Client: How does the starting design sit on its target?

Consultant: The target is a peptidoglycan binding-like domain-containing protein from Streptomyces: MTHHHKAATVLAAGLLAATAATGVAATTASAAEPTAPSVSASCSWRTNLGFYCGYDTRNVYSDYGDSGRQVKEIQALLRFRGIGIGPDGIDGRFGKDTRSAVKKFQRSWHLNDDGIVGPNTWTYLRTGV

The starting design is a 63-residue minibinder: QDAKEREKYLRKYYSDDEQIRILERNIRYMEAFIKKNPSPDAYEFLYRLQAMLERAKERKKGN

Backbone model:
Amino acid sequence: MTHHHKAATVLAAGLLAATAATGVAATTASAAEPTAPSVSASCSWRTNLGFYCGYDTRNVYSDYGDSGRQVKEIQALLRFRGIGIGPDGIDGRFGKDTRSAVKKFQRSWHLNDDGIVGPNTWTYLRTGV
Amino acid sequence: QDAKEREKYLRKYYSDDEQIRILERNIRYMEAFIKKNPSPDAYEFLYRLQAMLERAKERKKGN
Repeated sequence: MTHHHKAATVLAAGLLAATAATGVAATTASAAEPTAPSVSASCSWRTNLGFYCGYDTRNVYSDYGDSGRQVKEIQALLRFRGIGIGPDGIDGRFGKDTRSAVKKFQRSWHLNDDGIVGPNTWTYLRTGV
Repeated sequence: QDAKEREKYLRKYYSDDEQIRILERNIRYMEAFIKKNPSPDAYEFLYRLQAMLERAKERKKGN
């Protein structure tokens, strides 16, 4: 009996917010060669690093109050992992929303949820082990 | 090398059940990623995760 085509045990319960996807701000791109407002930034897999979201290849120890490209990378990795990072998005500022997202990631991966991105948390963000 | 160090870390701080859950989640992430972004390096990492998972399952089952 071969009636099923899906590896249903994988991600069958995808709660895709498909409703809001059509509402992206791409409707008013009026410039001739616009950088269309597409949310196309996805992370790639890099040998000897893990996931890389385009901001920083360094795994800089980061904590509340820090800012910079490494914080943008943390924020992008968190969002890539399905964790909300707050309304300011990938702004490169390690504020309350970023700290809360880090703690949520840490709890989900059974890490100490201190809200600090040290070597171990970086490793889990990059590779998941 | 690095994979052995990561597995040693997992064994030090996580029960076999926790290790299995972590590895299965990571494998699901890597499989979904590879489906859209295949590469030899990503497959190599997936194979390492699968090997770690098998070892954790063996420890839980027989040890």

Every structure and every gain, loss or tie here is a computational estimate, not a measurement.

The binder's first helix and following loop meet target His110, Asn120, Thr123 and Val129. Its second helix runs across target Trp109 toward Trp45, Phe51 and Phe80, and its third covers target Trp45, Thr47, Thr127 and Val129. Each variant is compared with the best design so far, the reference.

Client: Binder Ala42, in the third helix, rests against target Trp45. Is the A42E variant worse at binding?

Consultant: Yes, it is predicted to be far worse, with no reliable pose. A larger, charged side chain probably fits badly against that aromatic ring.

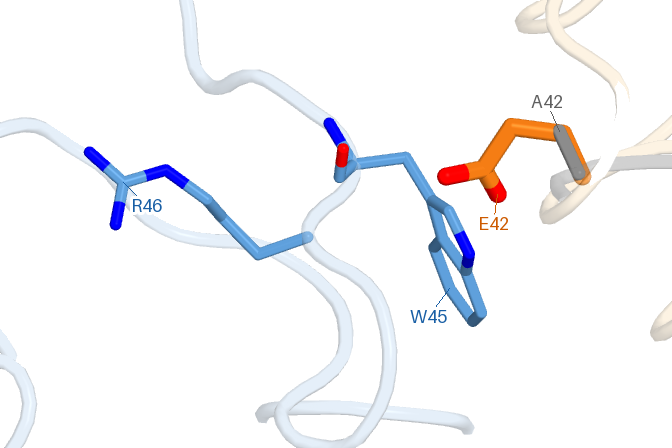
A42E overlaid on the reference pose near target Trp45 and Arg46, with the old side chain gray, the new one orange and target residues blue. Here and below, any dashes link polar atoms that lie close in one sampled model; some don't hold up in repeat predictions, and the text doesn't count them.

Client: Binder Tyr14, in the loop, touches target His110 and hydrogen-bonds to the backbone there and at Trp109. After Y14H, does the binder attach better?

Consultant: Yes, far better in the prediction, so this becomes the reference. His14 gives up those bonds, stays against His110 and hydrogen-bonds to target Tyr124. The shorter ring seems better placed to reach that hydroxyl.

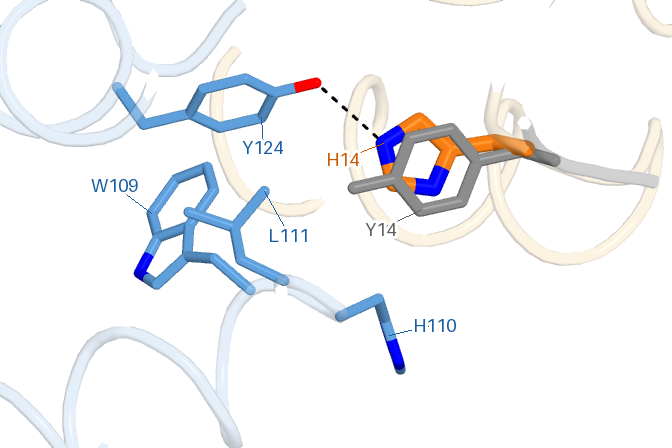
Y14H with target Trp109, His110 and Tyr124.

Client: Binder Tyr9, in the first helix, touches and hydrogen-bonds to target Asn120. Y9R: good idea or bad?

Consultant: Good: predicted affinity rises, and the mutation is kept. Arg9 hydrogen-bonds to the backbone of target Val129, while binder Arg6 shifts from target Thr123 to Thr127. Val129 ends the modelled chain, so its terminal carboxylate may welcome positive charge.

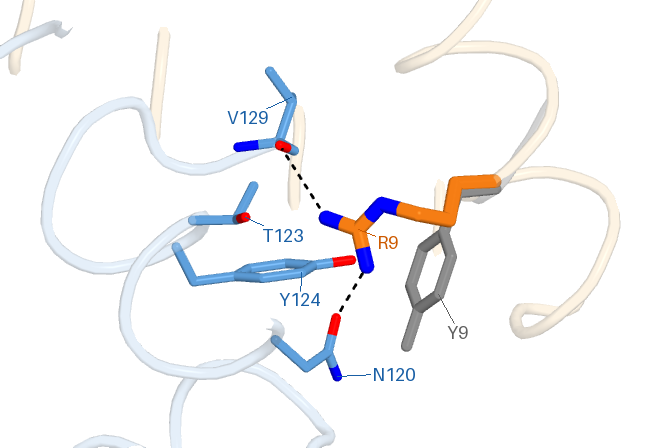
Y9R with target Asn120, Thr123, Tyr124 and Val129.

Client: Does R9L, replacing that arginine bonded to target Val129, make the binder less effective?

Consultant: Yes, predicted binding falls. Leu9 finds no lasting contact, and binder Arg6 loses target Thr127. Leucine presumably lacks the reach and charge this spot favors.

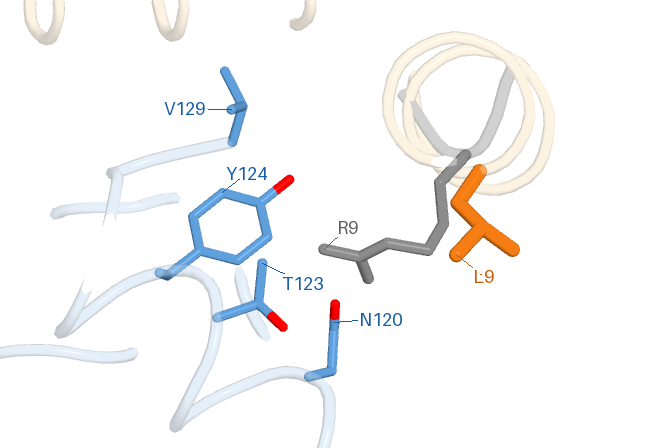
R9L with target Asn120, Thr123, Tyr124 and Val129.

Client: Binder Leu23, in the second helix, only grazes target Val129. Is L23I worse?

Consultant: Yes, it is computed to be worse. Ile23 has no persistent target contact, but so small a change hardly explains the drop. Isoleucine's branching near the backbone may suit the helix less.

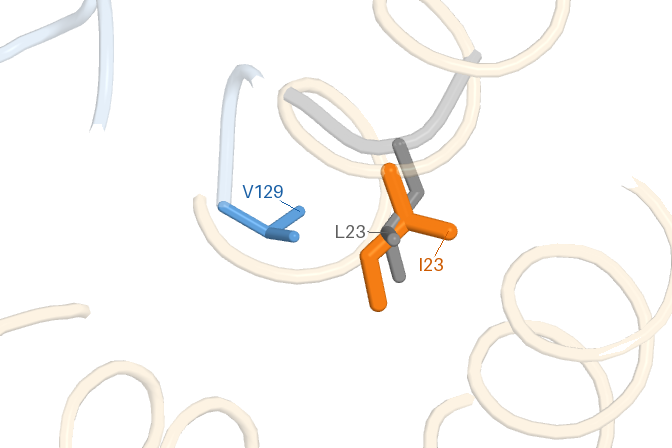
L23I beside target Val129.

Client: In the second helix, binder Asn26 touches target Trp109 and Gly128 and bonds to the Thr127 backbone, while binder Met30 lies on target Trp45 and Phe51. Does N26F+M30R attach better?

Consultant: No, it is predicted to attach far less well, and its placement is uncertain. Crowding at 26 or charge in an aromatic patch at 30 could be responsible.

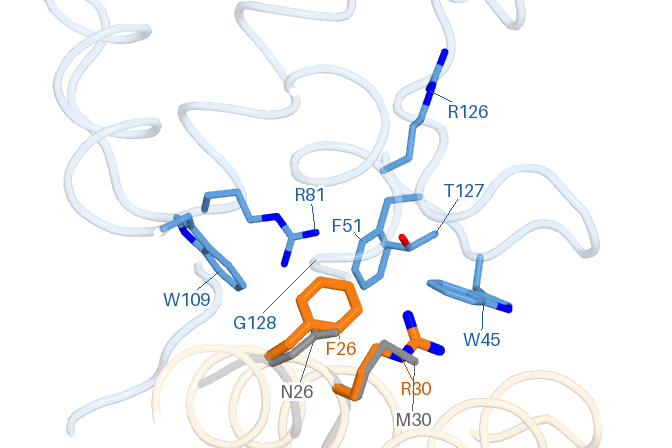
N26F+M30R overlaid on the reference pose near target Trp45, Phe51, Trp109 and Gly128.

Client: Binder Phe33, in the second helix, contacts target Ser44, Trp45, Phe51 and Phe80, and binder Ala42 shares that Trp45. Is F33M+A42F a good idea?

Consultant: A bad one: predicted binding drops sharply, without a dependable pose. Together with A42E, it suggests little room at 42, though losing the ring at 33 may also matter.

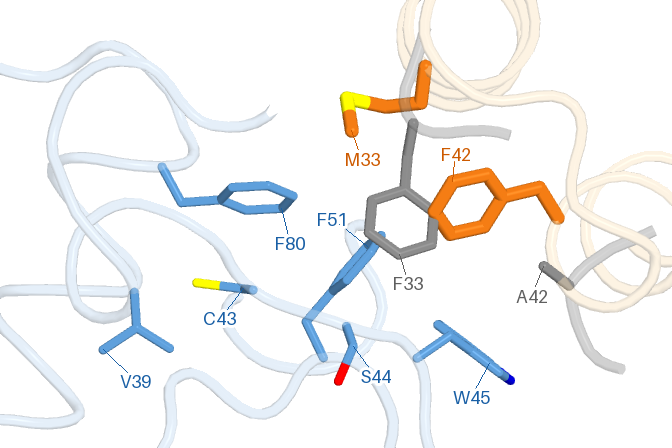
F33M+A42F with target Ser44, Trp45, Phe51 and Phe80.

Client: Binder Arg9 bonds to target Val129, binder Arg21 brushes target His110, and binder Asp41 bonds to target Thr47. Does R9K+R21H+D41T make it less effective?

Consultant: No, it is predicted to be about equally effective, so the reference stays. Lys9 loses the bond, His21 still only brushes His110, and Thr41 both bonds to and rests on Thr47. Lysine's retained charge may help, or the effects may cancel.

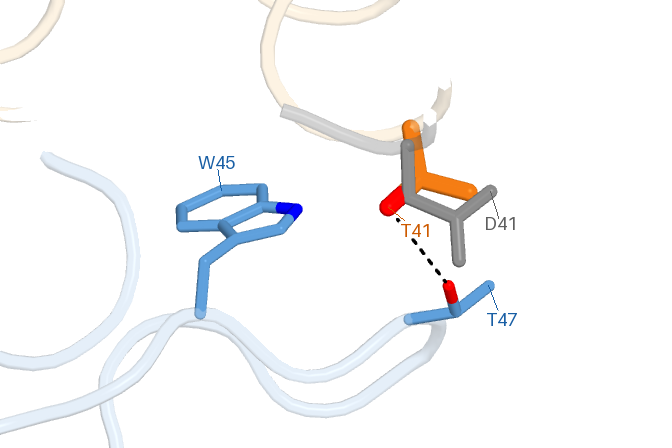
D41T with target Trp45 and Thr47.

Client: Binder Arg25, in the second helix, lies against target Ser108 and Trp109 and bonds to the Ser108 backbone. Is R25W worse?

Consultant: Yes, worse in the model. Trp25 merely skims target Ser108 and His110, and binder Arg6 loses its bond to target Val129. A rigid ring probably cannot replace a flexible chain that lies along Trp109 and donates a hydrogen bond.

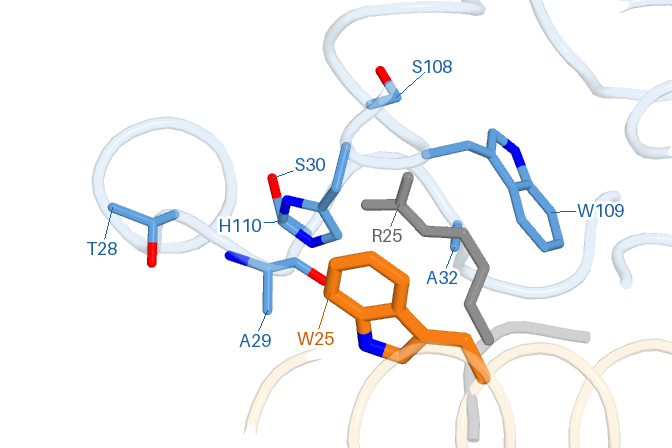
R25W with target Ser108, Trp109 and His110.

Client: Binder Leu10, in the first helix, sits against target Val129. Does L10K attach better?

Consultant: No, predicted attachment is far weaker, with no trustworthy pose. Lysine likely puts charge into a sheltered hydrophobic contact.

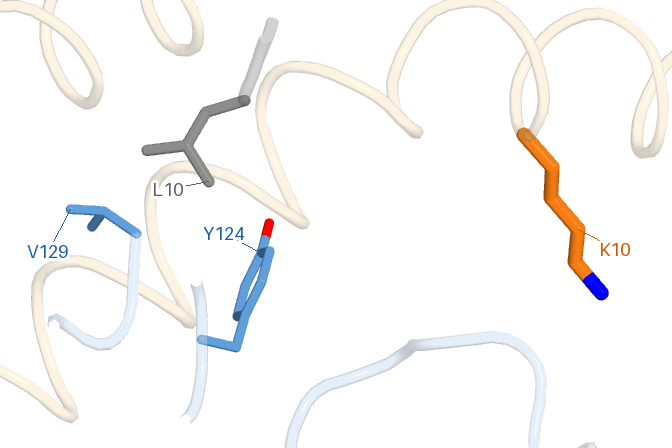
L10K overlaid on the reference pose near target Tyr124 and Val129.

Client: Binder Phe45, in the third helix, nestles against target Trp45, Thr127 and Val129. F45W: good or bad?

Consultant: Neither; predicted binding holds steady, and the reference stays. The new tryptophan keeps the same partners, although binder Arg9 loses its bond to Val129. A larger aromatic apparently fits without adding much.

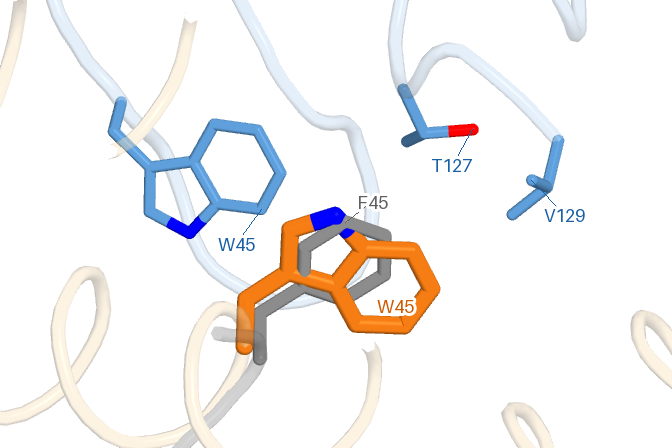
F45W with target Trp45, Thr127 and Val129.

Client: Binder Glu18 touches target His110, and binder Asn26 meets target Trp109, Gly128 and the Thr127 backbone. Does E18Q+N26A make it less effective?

Consultant: No, it is predicted to be more effective, and both mutations carry forward. Gln18 still touches His110. Ala26 loses the Thr127 bond but keeps its other contacts, and binder Tyr29 gains target Phe80. A smaller residue may let the helix settle closer, though removing the charge at 18 could also contribute.

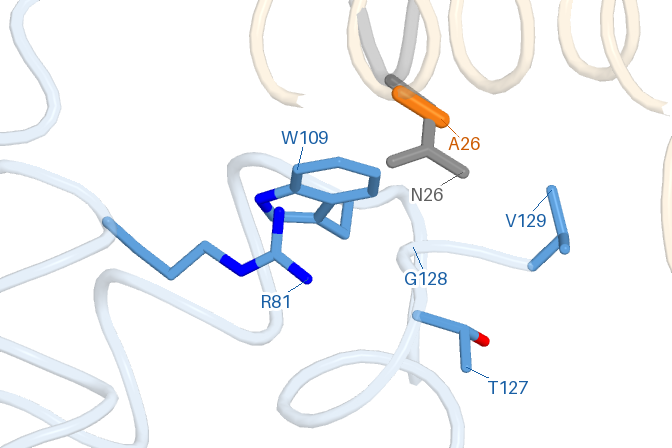
N26A with target Trp109, Thr127 and Gly128.

Client: Binder Arg25 meets target Ser108 and Trp109, and binder Ala26 meets target Trp109 and Gly128. Binder Tyr29 touches target Pro37, Phe80, Arg81 and Trp109, bonding to the Arg81 backbone. Is R25Q+A26S+Y29F worse?

Consultant: No, the predictions are comparable, so the reference stands. Gln25 keeps the Ser108 bond, and Ser26 bonds to the target Thr127 backbone. Phe29 trades its bond and Trp109 for target Ala36 and Phe51, while binder Arg6 loses its bond to target Val129. Preserving a donor, a small residue and a ring may be enough.

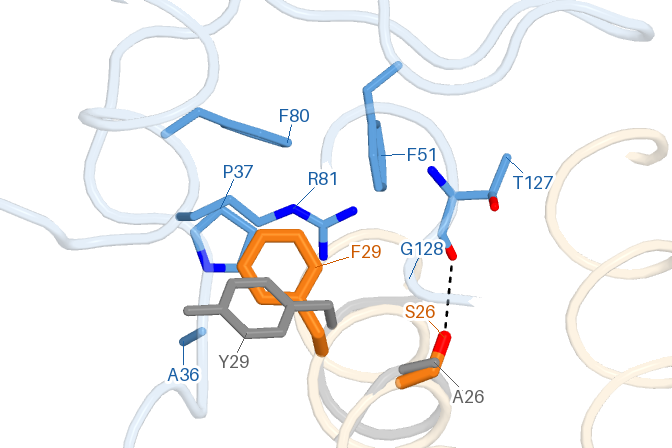
Y29F+A26S with target Phe51, Phe80, Arg81, Thr127 and Gly128.

Client: Binder Arg6 hydrogen-bonds to target Thr127 and Val129, and binder Phe45 touches those and target Trp45. Does R6L+F45I attach better?

Consultant: No, it is expected to attach far less well, and no convincing pose emerges. Losing either the charged donor or the broad ring might explain it.

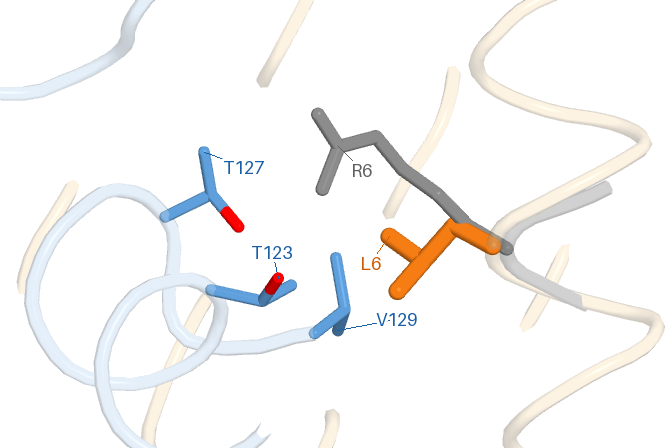
R6L overlaid on the reference pose near target Thr123, Thr127 and Val129.

Client: What about F45Y alone, at that same contact with target Trp45, Thr127 and Val129: good or bad?

Consultant: Bad: predicted binding drops steeply. Tyr45 bonds to the Thr127 backbone but leaves Val129. Binder Leu23 gains contact with Val129, while binder Leu10 loses it and Arg6 loses its bond there. Since tryptophan is tolerated, the likely problem is the hydroxyl disturbing Val129's seat, not size alone.

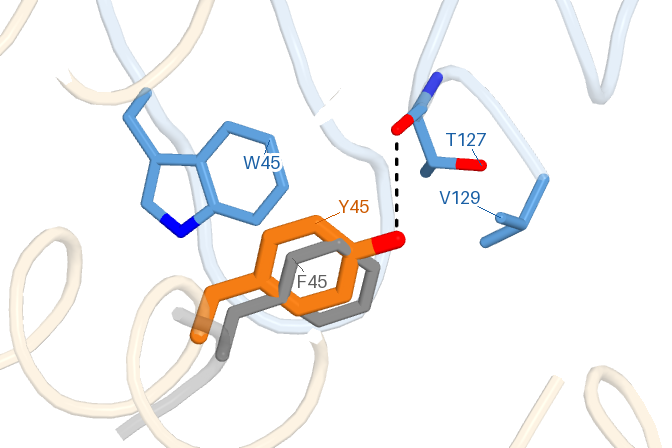
F45Y with target Trp45, Thr127 and Val129.

Client: Binder Tyr29 spans target Pro37, Phe80, Arg81 and Trp109, while binder Lys35 has no lasting target contact. Does Y29M+K35P make it less effective?

Consultant: Yes, less effective by prediction. Met29 touches only target Phe51 and Phe80, and Pro35 makes no regular contact, though binder Asp41 now rests on target Thr47. The lost ring could be the cause, as could proline disrupting the second helix.

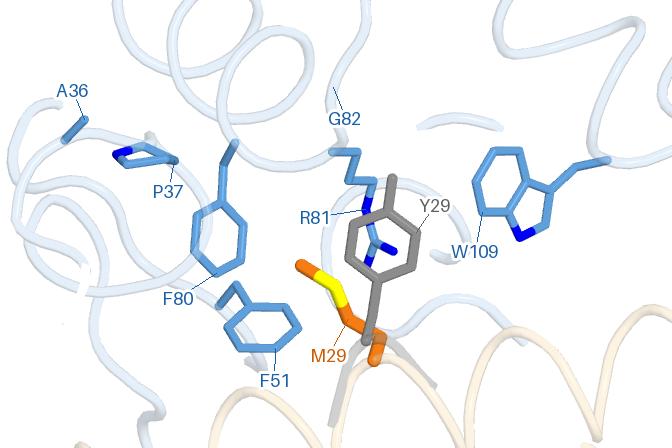
Y29M with target Pro37, Phe51, Phe80, Arg81 and Trp109.

Client: Binder Gln18 touches target His110, binder Ala26 touches target Trp109 and Gly128, and binder Leu49 touches target Val129. Is Q18S+A26L+L49Q worse?

Consultant: Yes, far worse in the prediction, with no credible pose. Bulk at 26 is suspect, as with phenylalanine, but a polar residue at 49 or a shorter one at 18 may contribute.

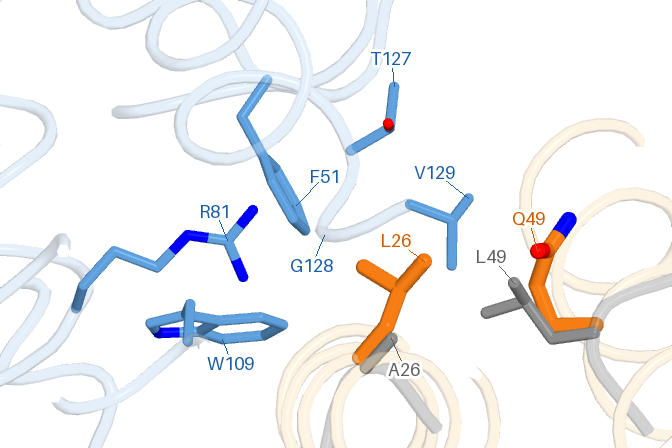
A26L+L49Q overlaid on the reference pose near target Trp109, Gly128 and Val129.

Client: Binder Tyr13 has no stable target contact, binder Arg21 grazes target His110, and binder Phe33 meets target Ser44, Trp45, Phe51 and Phe80. Does Y13Q+R21D+F33Y attach better?

Consultant: Yes, it is predicted to attach better and becomes the reference. Gln13 hydrogen-bonds to target Asn120 and Tyr124, and Asp21 touches and bonds to His110. Tyr33 leaves Phe80 but bonds to the Trp45 backbone, and binder Leu10 moves from target Val129 to Tyr124. The added polar pairings plausibly help, though no mutation can be credited alone.

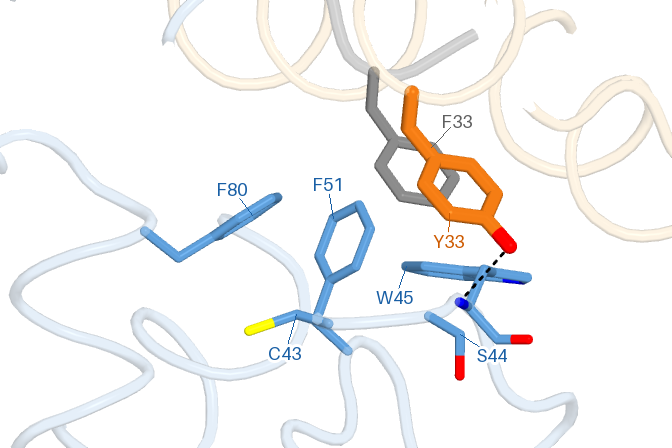
F33Y with target Ser44, Trp45, Phe51 and Phe80.

Client: Which design is best overall?

Consultant: That last variant, carrying Y9R+Y13Q+Y14H+E18Q+R21D+N26A+F33Y. It is predicted to bind far better than the start, with a confidently modelled interface.

Its sequence is: QDAKEREKRLRKQHSDDQQIDILERAIRYMEAYIKKNPSPDAYEFLYRLQAMLERAKERKKGN

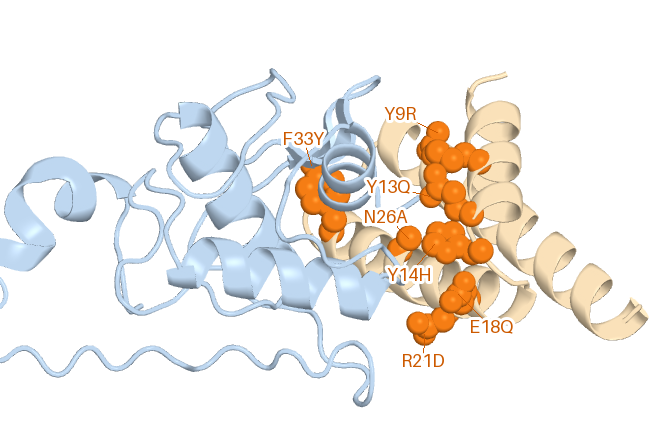
The final complex, with the target pale blue, the binder pale orange and the changed side chains as orange spheres.

Client: So what does this target want from a binder?

Consultant: The predictions favor a snug hydrophobic center with polar edges. Around target Trp45, Phe51 and Phe80, they favor binder rings at 29 and 33, methionine at 30 and alanine at 42. Near target Thr127 and Val129, they favor phenylalanine or tryptophan at binder 45, with leucines at 10, 23 and 49. Binder 26 seems best kept small against target Trp109 and Gly128.

At the edges, they favor binder arginines at 6 and 9 by the target's chain end, histidine at 14 for target Tyr124, and a flexible donor at 25 for target Ser108. Binder Gln13, Gln18 and Asp21 appear to suit target Asn120, Tyr124 and His110.

They disfavor charge at binder 10 or 42, leucine at 9, isoleucine at 23, tryptophan at 25, tyrosine at 45 and probably bulk at 26 or 42. The preferences at 6, 13, 18, 21, 26, 29, 30, 33 and 49 are less certain, because those positions only change alongside others.